A binder for this site on Immunity protein 10, from Gammaproteobacteria, faces a mixed chemical problem. The target offers strands bearing aliphatic and aromatic side chains, with acidic and polar groups among them and on the neighboring loops and helix. The binder has to cover the oily surface without stripping water from charges it cannot pair.

The target sequence is: MGTFAFEAKSVAIEQPVGEFHLVGFADSEFNTNIYLMLQRALEFDDQDVELGMDTYHVEWCGQESSGYGGISQFVLKTNCAEITFSPNTAETLDGLVRLFISFQLSPSEHLALRAALTSIFEGSGCLVVAGA

The starting design, a helical minibinder of 67 residues, is: MKSKEERMEELVEVLREFLLERAKEKGPKGVREGYEMLNNMPGLPKEAFLLLYRILSRYYDKNFRKR

Computed backbone of the complex, before any changes:
């Protein structure tokens, strides 16, 4: 059974140089052991499409546990996120099926997180915002 | 005088070029060395680390990951 939960003491919300949307949830800022990283390019070229990279990228605790797409549902709440992965993606993510992430964000940080996730999941239909 | 964001952007651009050049020259080993450099670079802002890490990861996915 691939259910896991952790507290994200660091939540990164970035769009560096306008090239990518980045959201990272990490158990610590400096000595990170547990993390989920979500990214999406602002634009996709033909190679991205040919390679199946024309959607968001998911990385769970290492580059070897990563893939493109595969979140069935991402529920964003005020102080946590509840994430369900498709069976094929769970196999790629070291067996992770369900992930619960808790965090503490200011209202402005939460709005930024919501906006970033909306952009990352554009067209995927997996984002559910509860208690906004 | 440059802002914090302008200095960060310049740092990211220099490191991006360096990391990708090594990955091109050394292949998958160059990518692994790039991850090690980023993980061990004192003073690297978290935002820059995450961006550079993703840039390396995408380069690997496009050039070295098998289908």
């Amino acid at each position: 059974m691939g259910t896991f939960a952790f507290e994200a003491k660091s939540v990164a919300i970035e769009q560096p140089v306008g090239e990518f949307h980045l959201v990272g949830f990490a158990d610590s800022e400096f000595n990170t052991n547990i993390y989920l990283m979500l990214q999406r390019a602002l634009e996709f070229d033909d190679q991205d499409v040919e390679l199946g990279m024309d959607t968001y990228h998911v990385e769970w605790c290492g580059q070897e546990s990563s893939g493109y797409g595969g979140i069935s549902q991402f529920v964003l709440k005020t102080n946590c996120a509840e994430i369900t992965f498709s069976p094929n993606t769970a196999e790629t993510l070291d067996g992770l099926v369900r992930l619960f992430i808790s965090f503490q964000l200011s209202p402005s940080e939460h709005l930024a997180l919501r906006a970033a996730l909306t952009s990352i999941f554009e067209g995927s239909g997996c984002l559910v915002v509860a208690g906004a | 005088m440059k802002s914090k964001e302008e200095r960060m952007e310049e740092l990211v651009e220099v490191l991006r070029e360096f990391l990708l050049e090594r990955a091109k020259e050394k292949g998958p080993k160059g990518v692994r060395e790039g991850y090690e450099m980023l993980n061990n670079m004192p003073g690297l802002p978290k935002e820059a680390f995450l961006l550079l890490y993703r840039i390396l990861s995408r380069y690997y996915d496009k050039n070295f990951r098998k289908r």

Every structure and every effect on binding described here is computed, not measured. Each step makes one substitution in the parent, the best binder so far, and only an improvement is carried forward.

We begin with E47K, in the binder's third helix, where E47 lies against the like-charged E14 of the target. Of the two, parent and variant, neither is predicted to be clearly the better binder. K47 forms a salt bridge with target E14, but binder K46 and R58 lose contacts with target S10 and F20, respectively, which may cancel the benefit.

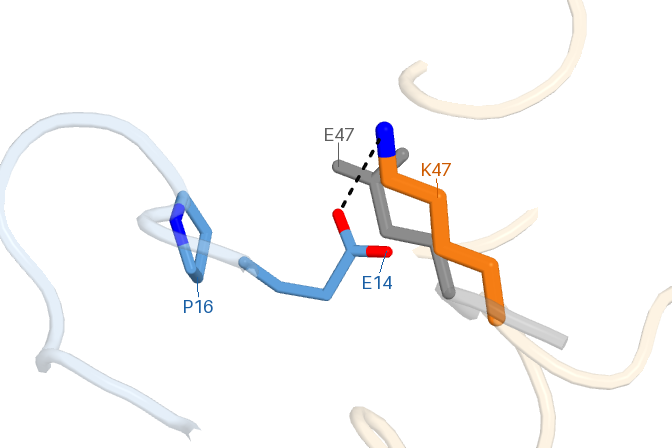
E47K beside target E14 and P16, with the old side chain in gray, the new one in orange and target residues in blue. In every panel, a dashed line is a polar contact in that particular model; the description keeps to bonds found in a majority of the models.

R67V changes the binder's terminal residue, which rests on target L51 and hydrogen-bonds to its backbone. In this variant, the predicted hold on the target is about the same. Valine only grazes target L51, suggesting that the arginine's contacts there are dispensable.

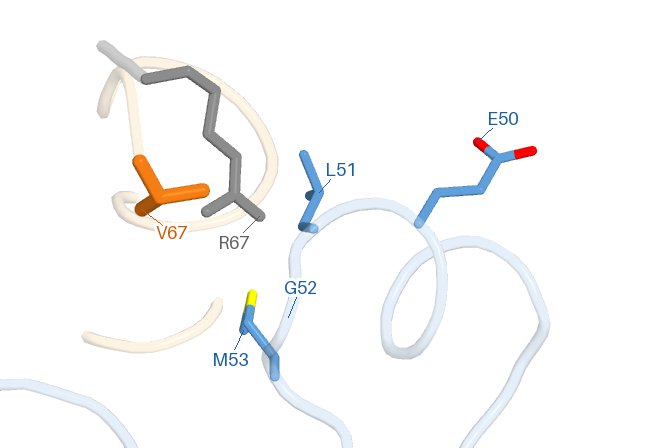
R67V with target E50, L51, G52 and M53.

L51I alters a third-helix leucine that sits against target P16, F20 and L22. Introduced into the parent, it produces a large gain in predicted binding and is carried forward. I51 lies on target E14 and P16, while binder K46, R54 and R65 gain hydrogen bonds to the target. Isoleucine branches closer to the backbone than leucine, and that shape may let the whole helix seat better.

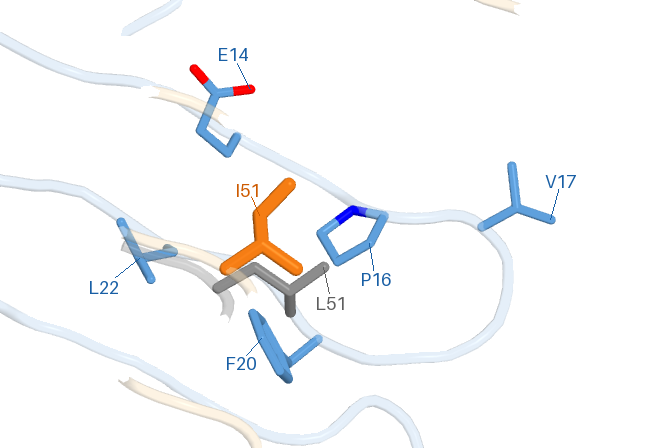
L51I among target E14, P16, V17, F20 and L22.

Further along the helix, D61V replaces an aspartate that touches target M53 and Y68 and hydrogen-bonds to the latter. The parent is by far the better predicted binder. The variant cannot be placed on the target with confidence, so its contacts are unknown, but a valine side chain could not keep that hydrogen bond.

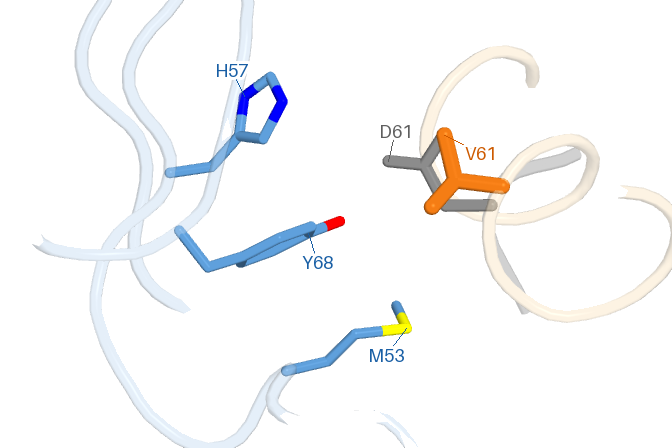
D61V laid onto the parent's pose, with target M53, H57 and Y68.

K62W changes the adjacent lysine, which forms salt bridges with target D45 and D48 and leans on target Q47 and M53. The variant's predicted hold is far weaker, and no reliable bound arrangement emerges. A bulky, neutral ring is probably a poor replacement for a positive charge between two carboxylates.

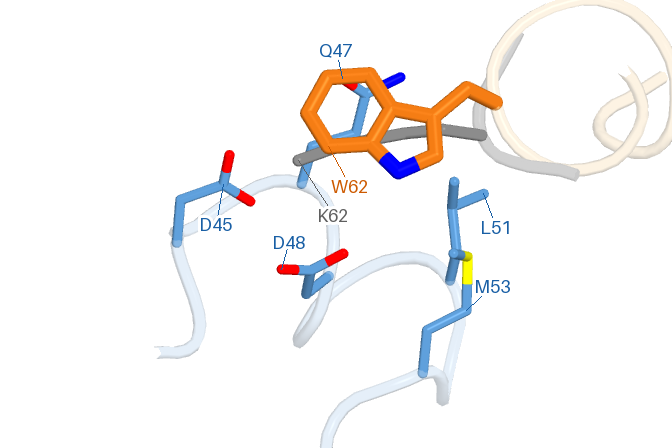
K62W with target D45, Q47, D48, L51 and M53.

D61M puts methionine in place of the aspartate beside target M53 and Y68. It produces a large loss in predicted binding, with no dependable model of the complex. A flexible hydrophobic chain fails as the branched one does, which suggests that nonpolar contact cannot stand in for the carboxylate.

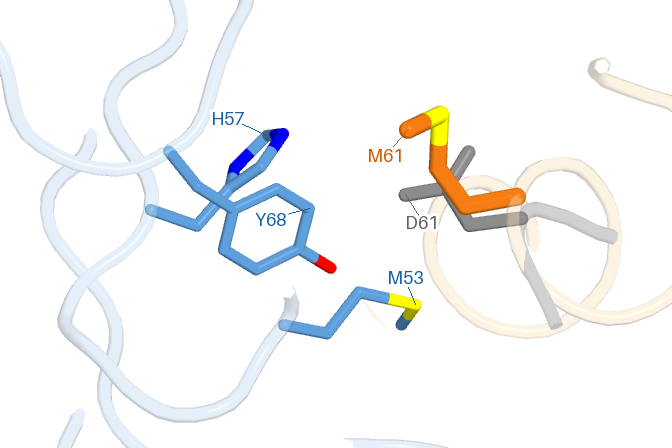
D61M near target M53, H57 and Y68.

I55S acts on a third-helix isoleucine in contact with target F20. Of the two designs, the parent is predicted to bind better. Serine hardly reaches the ring, and binder R58 and R65 lose contacts. Others form elsewhere, but they apparently do not repay the lost hydrophobic cover.

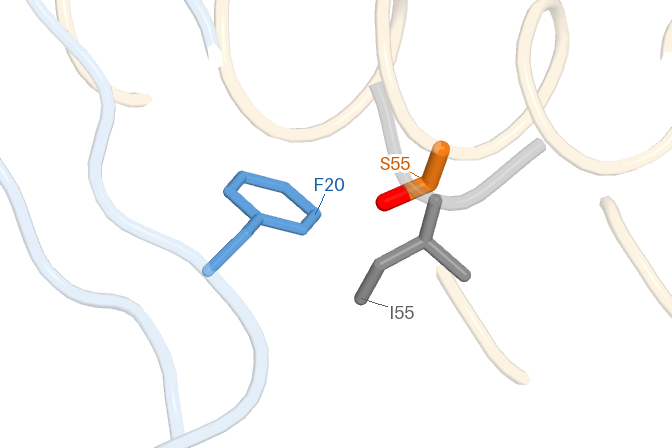
I55S beside target F20.

I51E exchanges the isoleucine lying on target E14 and P16 for glutamate. The binder's modelled hold becomes far weaker. E51 instead meets target V17 and F20 and comes close to target E19. Repulsion between the acids, together with the cost of setting a charge against nonpolar groups, is the likely cause.

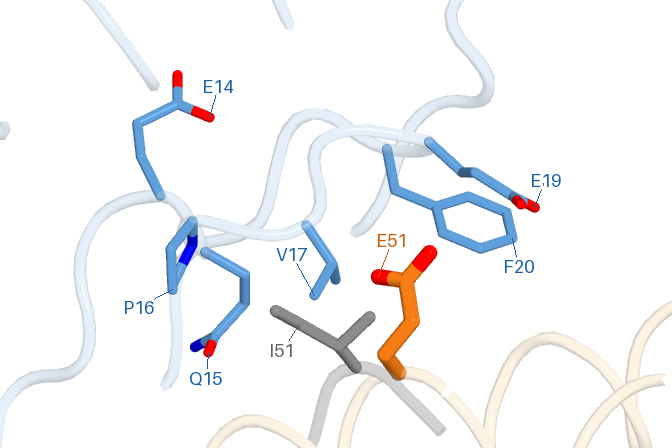
I51E among target E14, P16, V17, E19 and F20.

D61N converts the aspartate that hydrogen-bonds to target Y68 into its amide. The result is a large predicted loss in binding, and the variant's placement is uncertain. Asparagine is nearly the same size and can still hydrogen-bond, so this result, with those for valine and methionine, points to a need for the charged carboxylate itself.

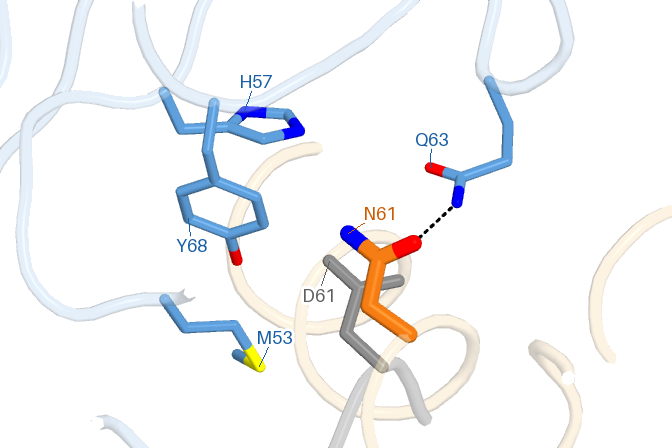
D61N with target M53, H57, Q63 and Y68.

I51T replaces the isoleucine on target E14 and P16 with a smaller, polar residue that branches at the same carbon. The parent is predicted to be much the better binder. T51 makes only glancing contact with target E14 and F20, and binder K46 and R65 lose hydrogen bonds to the target backbone. Branching alone seems insufficient without hydrophobic bulk.

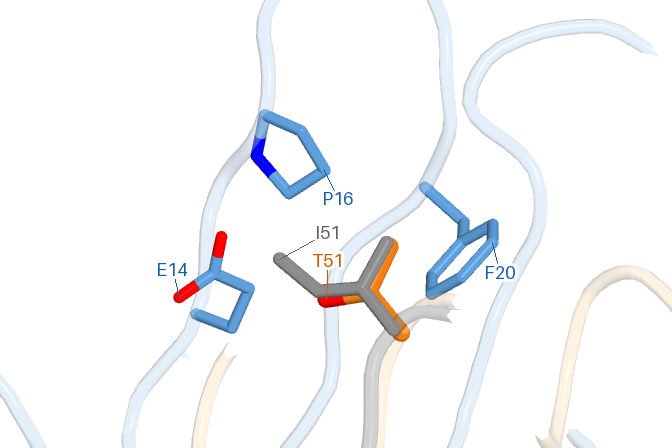
I51T beside target E14, P16 and F20.

Y53N shortens a third-helix tyrosine that contacts target M37, E59 and Q63 and hydrogen-bonds to E59. In this variant the predicted hold is stronger, and it becomes the parent. N53 keeps the bond to target E59, while binder P45 settles on target F30, and binder K46 on target S10 and A26. Other contacts are lost, so the gain may reflect an overall adjustment of fit more than any virtue of asparagine.

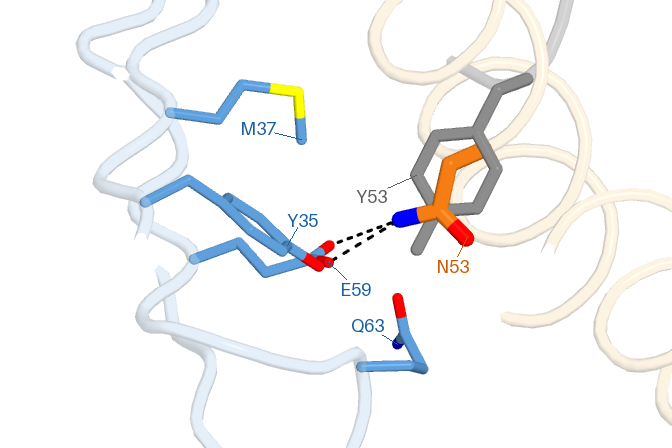
Y53N among target Y35, M37, E59 and Q63.

L50I reshapes a leucine, one turn earlier, that nestles against L22, Y35 and M37 on the target's strands. Introduced into the parent, it produces a loss in predicted binding. Of those partners I50 retains only L22, and the new contacts of binder P45 and K46 disappear. This patch appears to need leucine's branch further from the backbone.

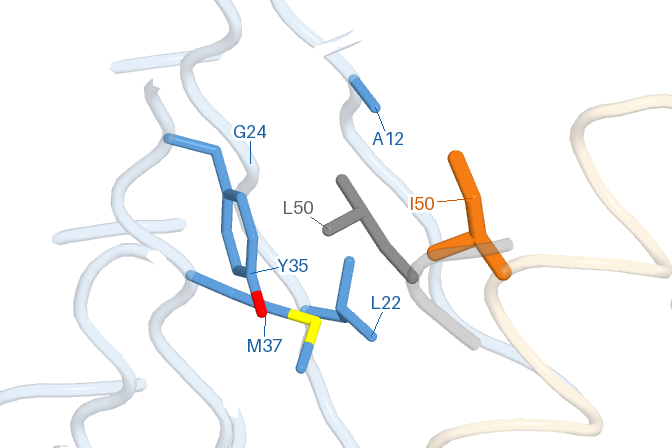
L50I with target A12, L22, G24, Y35 and M37.

E47R reverses the charge of the binder glutamate next to target E14. Neither design is the clear favorite in predicted binding. R47 makes a salt bridge with target E14, but binder K46 loses its hydrogen bond to target S10, as it does with E47K. One polar interaction may simply be traded for another.

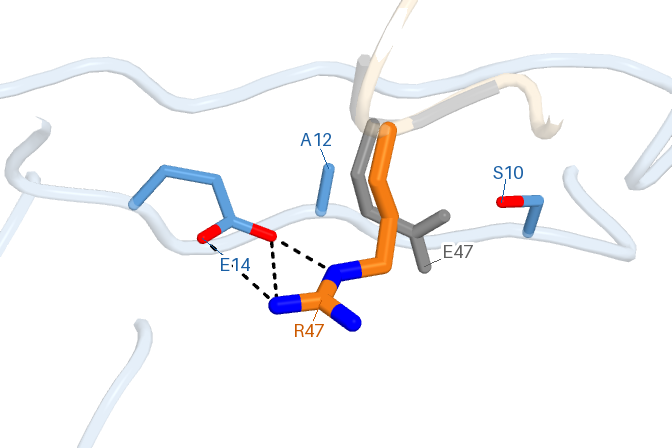
E47R near target S10, A12 and E14.

R54K changes a mid-helix arginine that lies against target M37, Q39 and H57 and hydrogen-bonds to target Q39, H57 and Y68. The predicted hold is far weaker, and the complex cannot be modelled with confidence. Lysine preserves the charge, so what matters is probably arginine's flat guanidinium group, which donates hydrogen bonds in several directions.

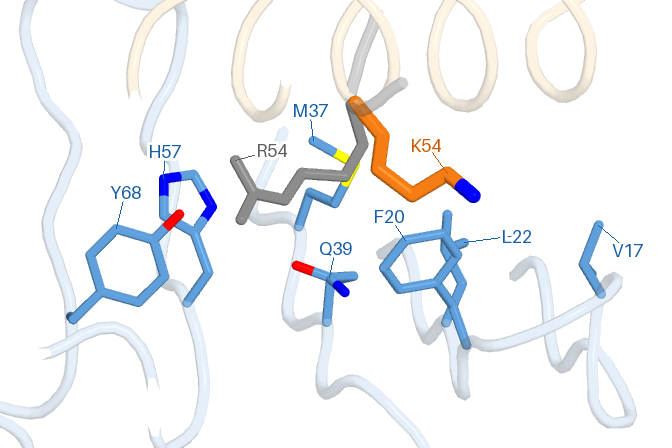
R54K among target F20, L22, M37, Q39, H57 and Y68.

F49Y adds a hydroxyl to a third-helix ring that touches target T32 and Y35. It produces essentially no net change in predicted binding. Y49 stays on target Y35 but leaves T32, suggesting that this position has some latitude.

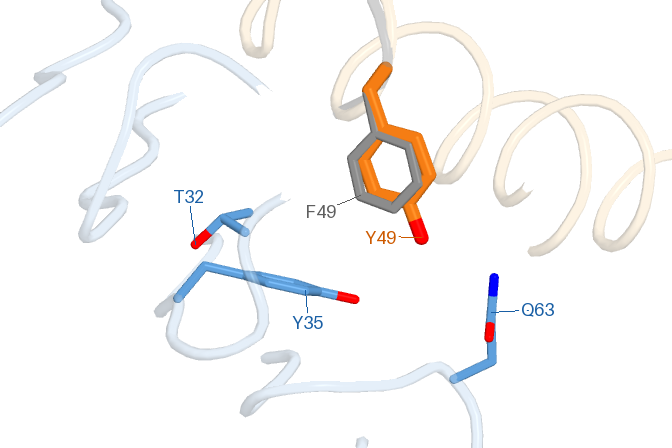
F49Y with target T32, Y35 and Q63.

S57H enlarges a serine on the same helix that hydrogen-bonds to target Q63. Parent and variant are predicted to bind about equally well. The histidine rests on target Q63 and hydrogen-bonds to target E59, apparently an even exchange.

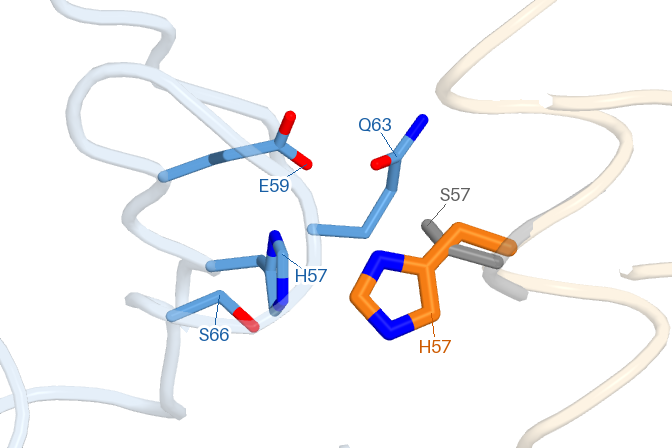
Binder S57H with target H57, E59, Q63 and S66.

K46V falls at the start of the third helix. The lysine contacts target S10, A26 and E29, hydrogen-bonding to S10 and, backbone to backbone, with E29. In the variant the computed hold is stronger, and the substitution is kept. V46 preserves the backbone bond and fits against target E29 and T32. A compact side chain may suit this target loop at less cost than immobilizing a long lysine.

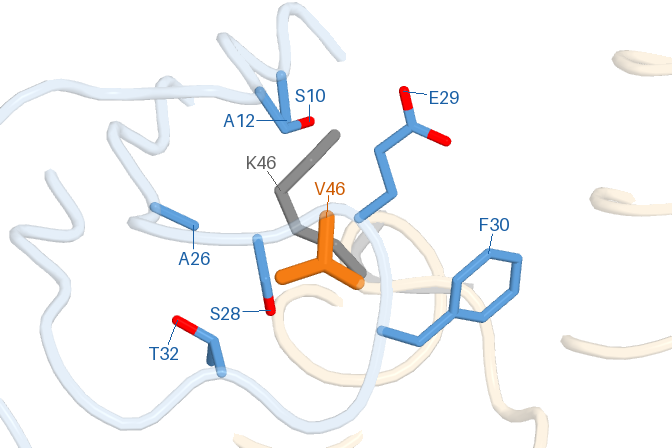
K46V among target S10, A26, E29, F30 and T32.

E47R is now made next to V46, in a parent whose E47 touches target A12 and E14. It brings no appreciable change in predicted binding. The salt bridge to target E14 forms with no losses elsewhere, so the trade involving binder K46 cannot be the whole explanation for the earlier ties. Perhaps this ion pair gains little over leaving both charges in water.

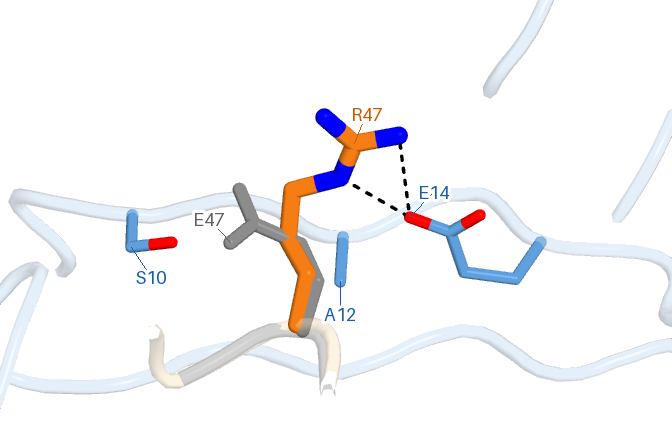
E47R in the V46 parent, with target S10, A12 and E14.

N53Y restores tyrosine where the binder's asparagine hydrogen-bonds to target E59. Of the two, neither is predicted to bind clearly better, so N53 stays. Y53 bonds to target Q63 instead, and binder L50 loses contact with target L22. The earlier advantage of asparagine thus seems to depend on context, since this parent carries V46 in place of K46.

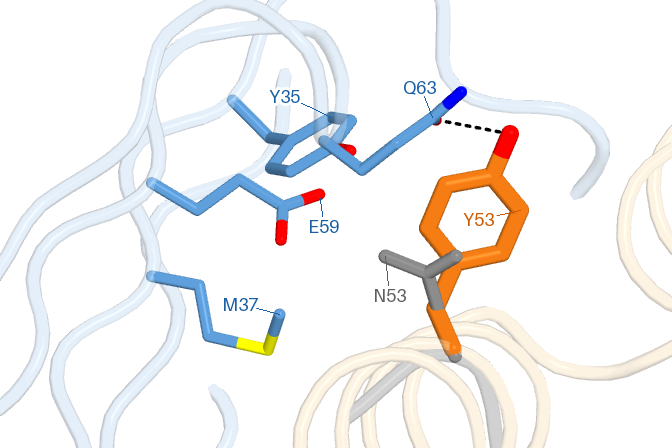
N53Y with target Y35, M37, E59 and Q63.

The best design of the series is K46V/L51I/Y53N. Its interface is modelled with confidence, and it is predicted to bind far better than the starting design.

Its sequence is: MKSKEERMEELVEVLREFLLERAKEKGPKGVREGYEMLNNMPGLPVEAFLILNRILSRYYDKNFRKR

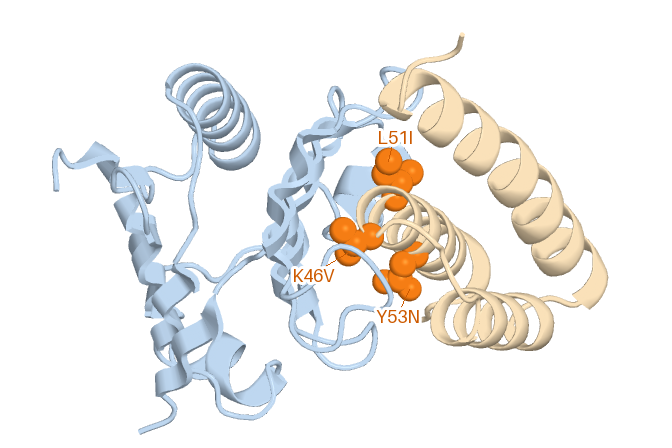
The final complex, with the target in pale blue, the binder in pale orange and the side chains of K46V/L51I/Y53N as orange spheres.

For this target, the predictions favor a binder whose third helix presents closely fitted hydrophobic side chains, followed by specific charged ones. Binder position 50 prefers leucine to isoleucine against target L22, G24, Y35 and M37, whereas position 51 prefers isoleucine to leucine against target E14 and P16. Binder I55 covers target F20, and valine at binder position 46 suits the target loop around E29 and T32.

The charged residues to preserve are binder R54, bonding to target Q39 and Y68; binder D61, also bonding to target Y68; and binder K62, pairing with target D45 and D48. Binder positions 47, 49, 57 and 67 tolerate the alternatives tried, and position 53 accepts asparagine or tyrosine once V46 is present. The predictions argue against small polar or acidic residues in the hydrophobic patch, a bulky aromatic in place of K62, and neutral replacements for D61. Even substitutions that look conservative, such as R54K and D61N, carry a large predicted cost.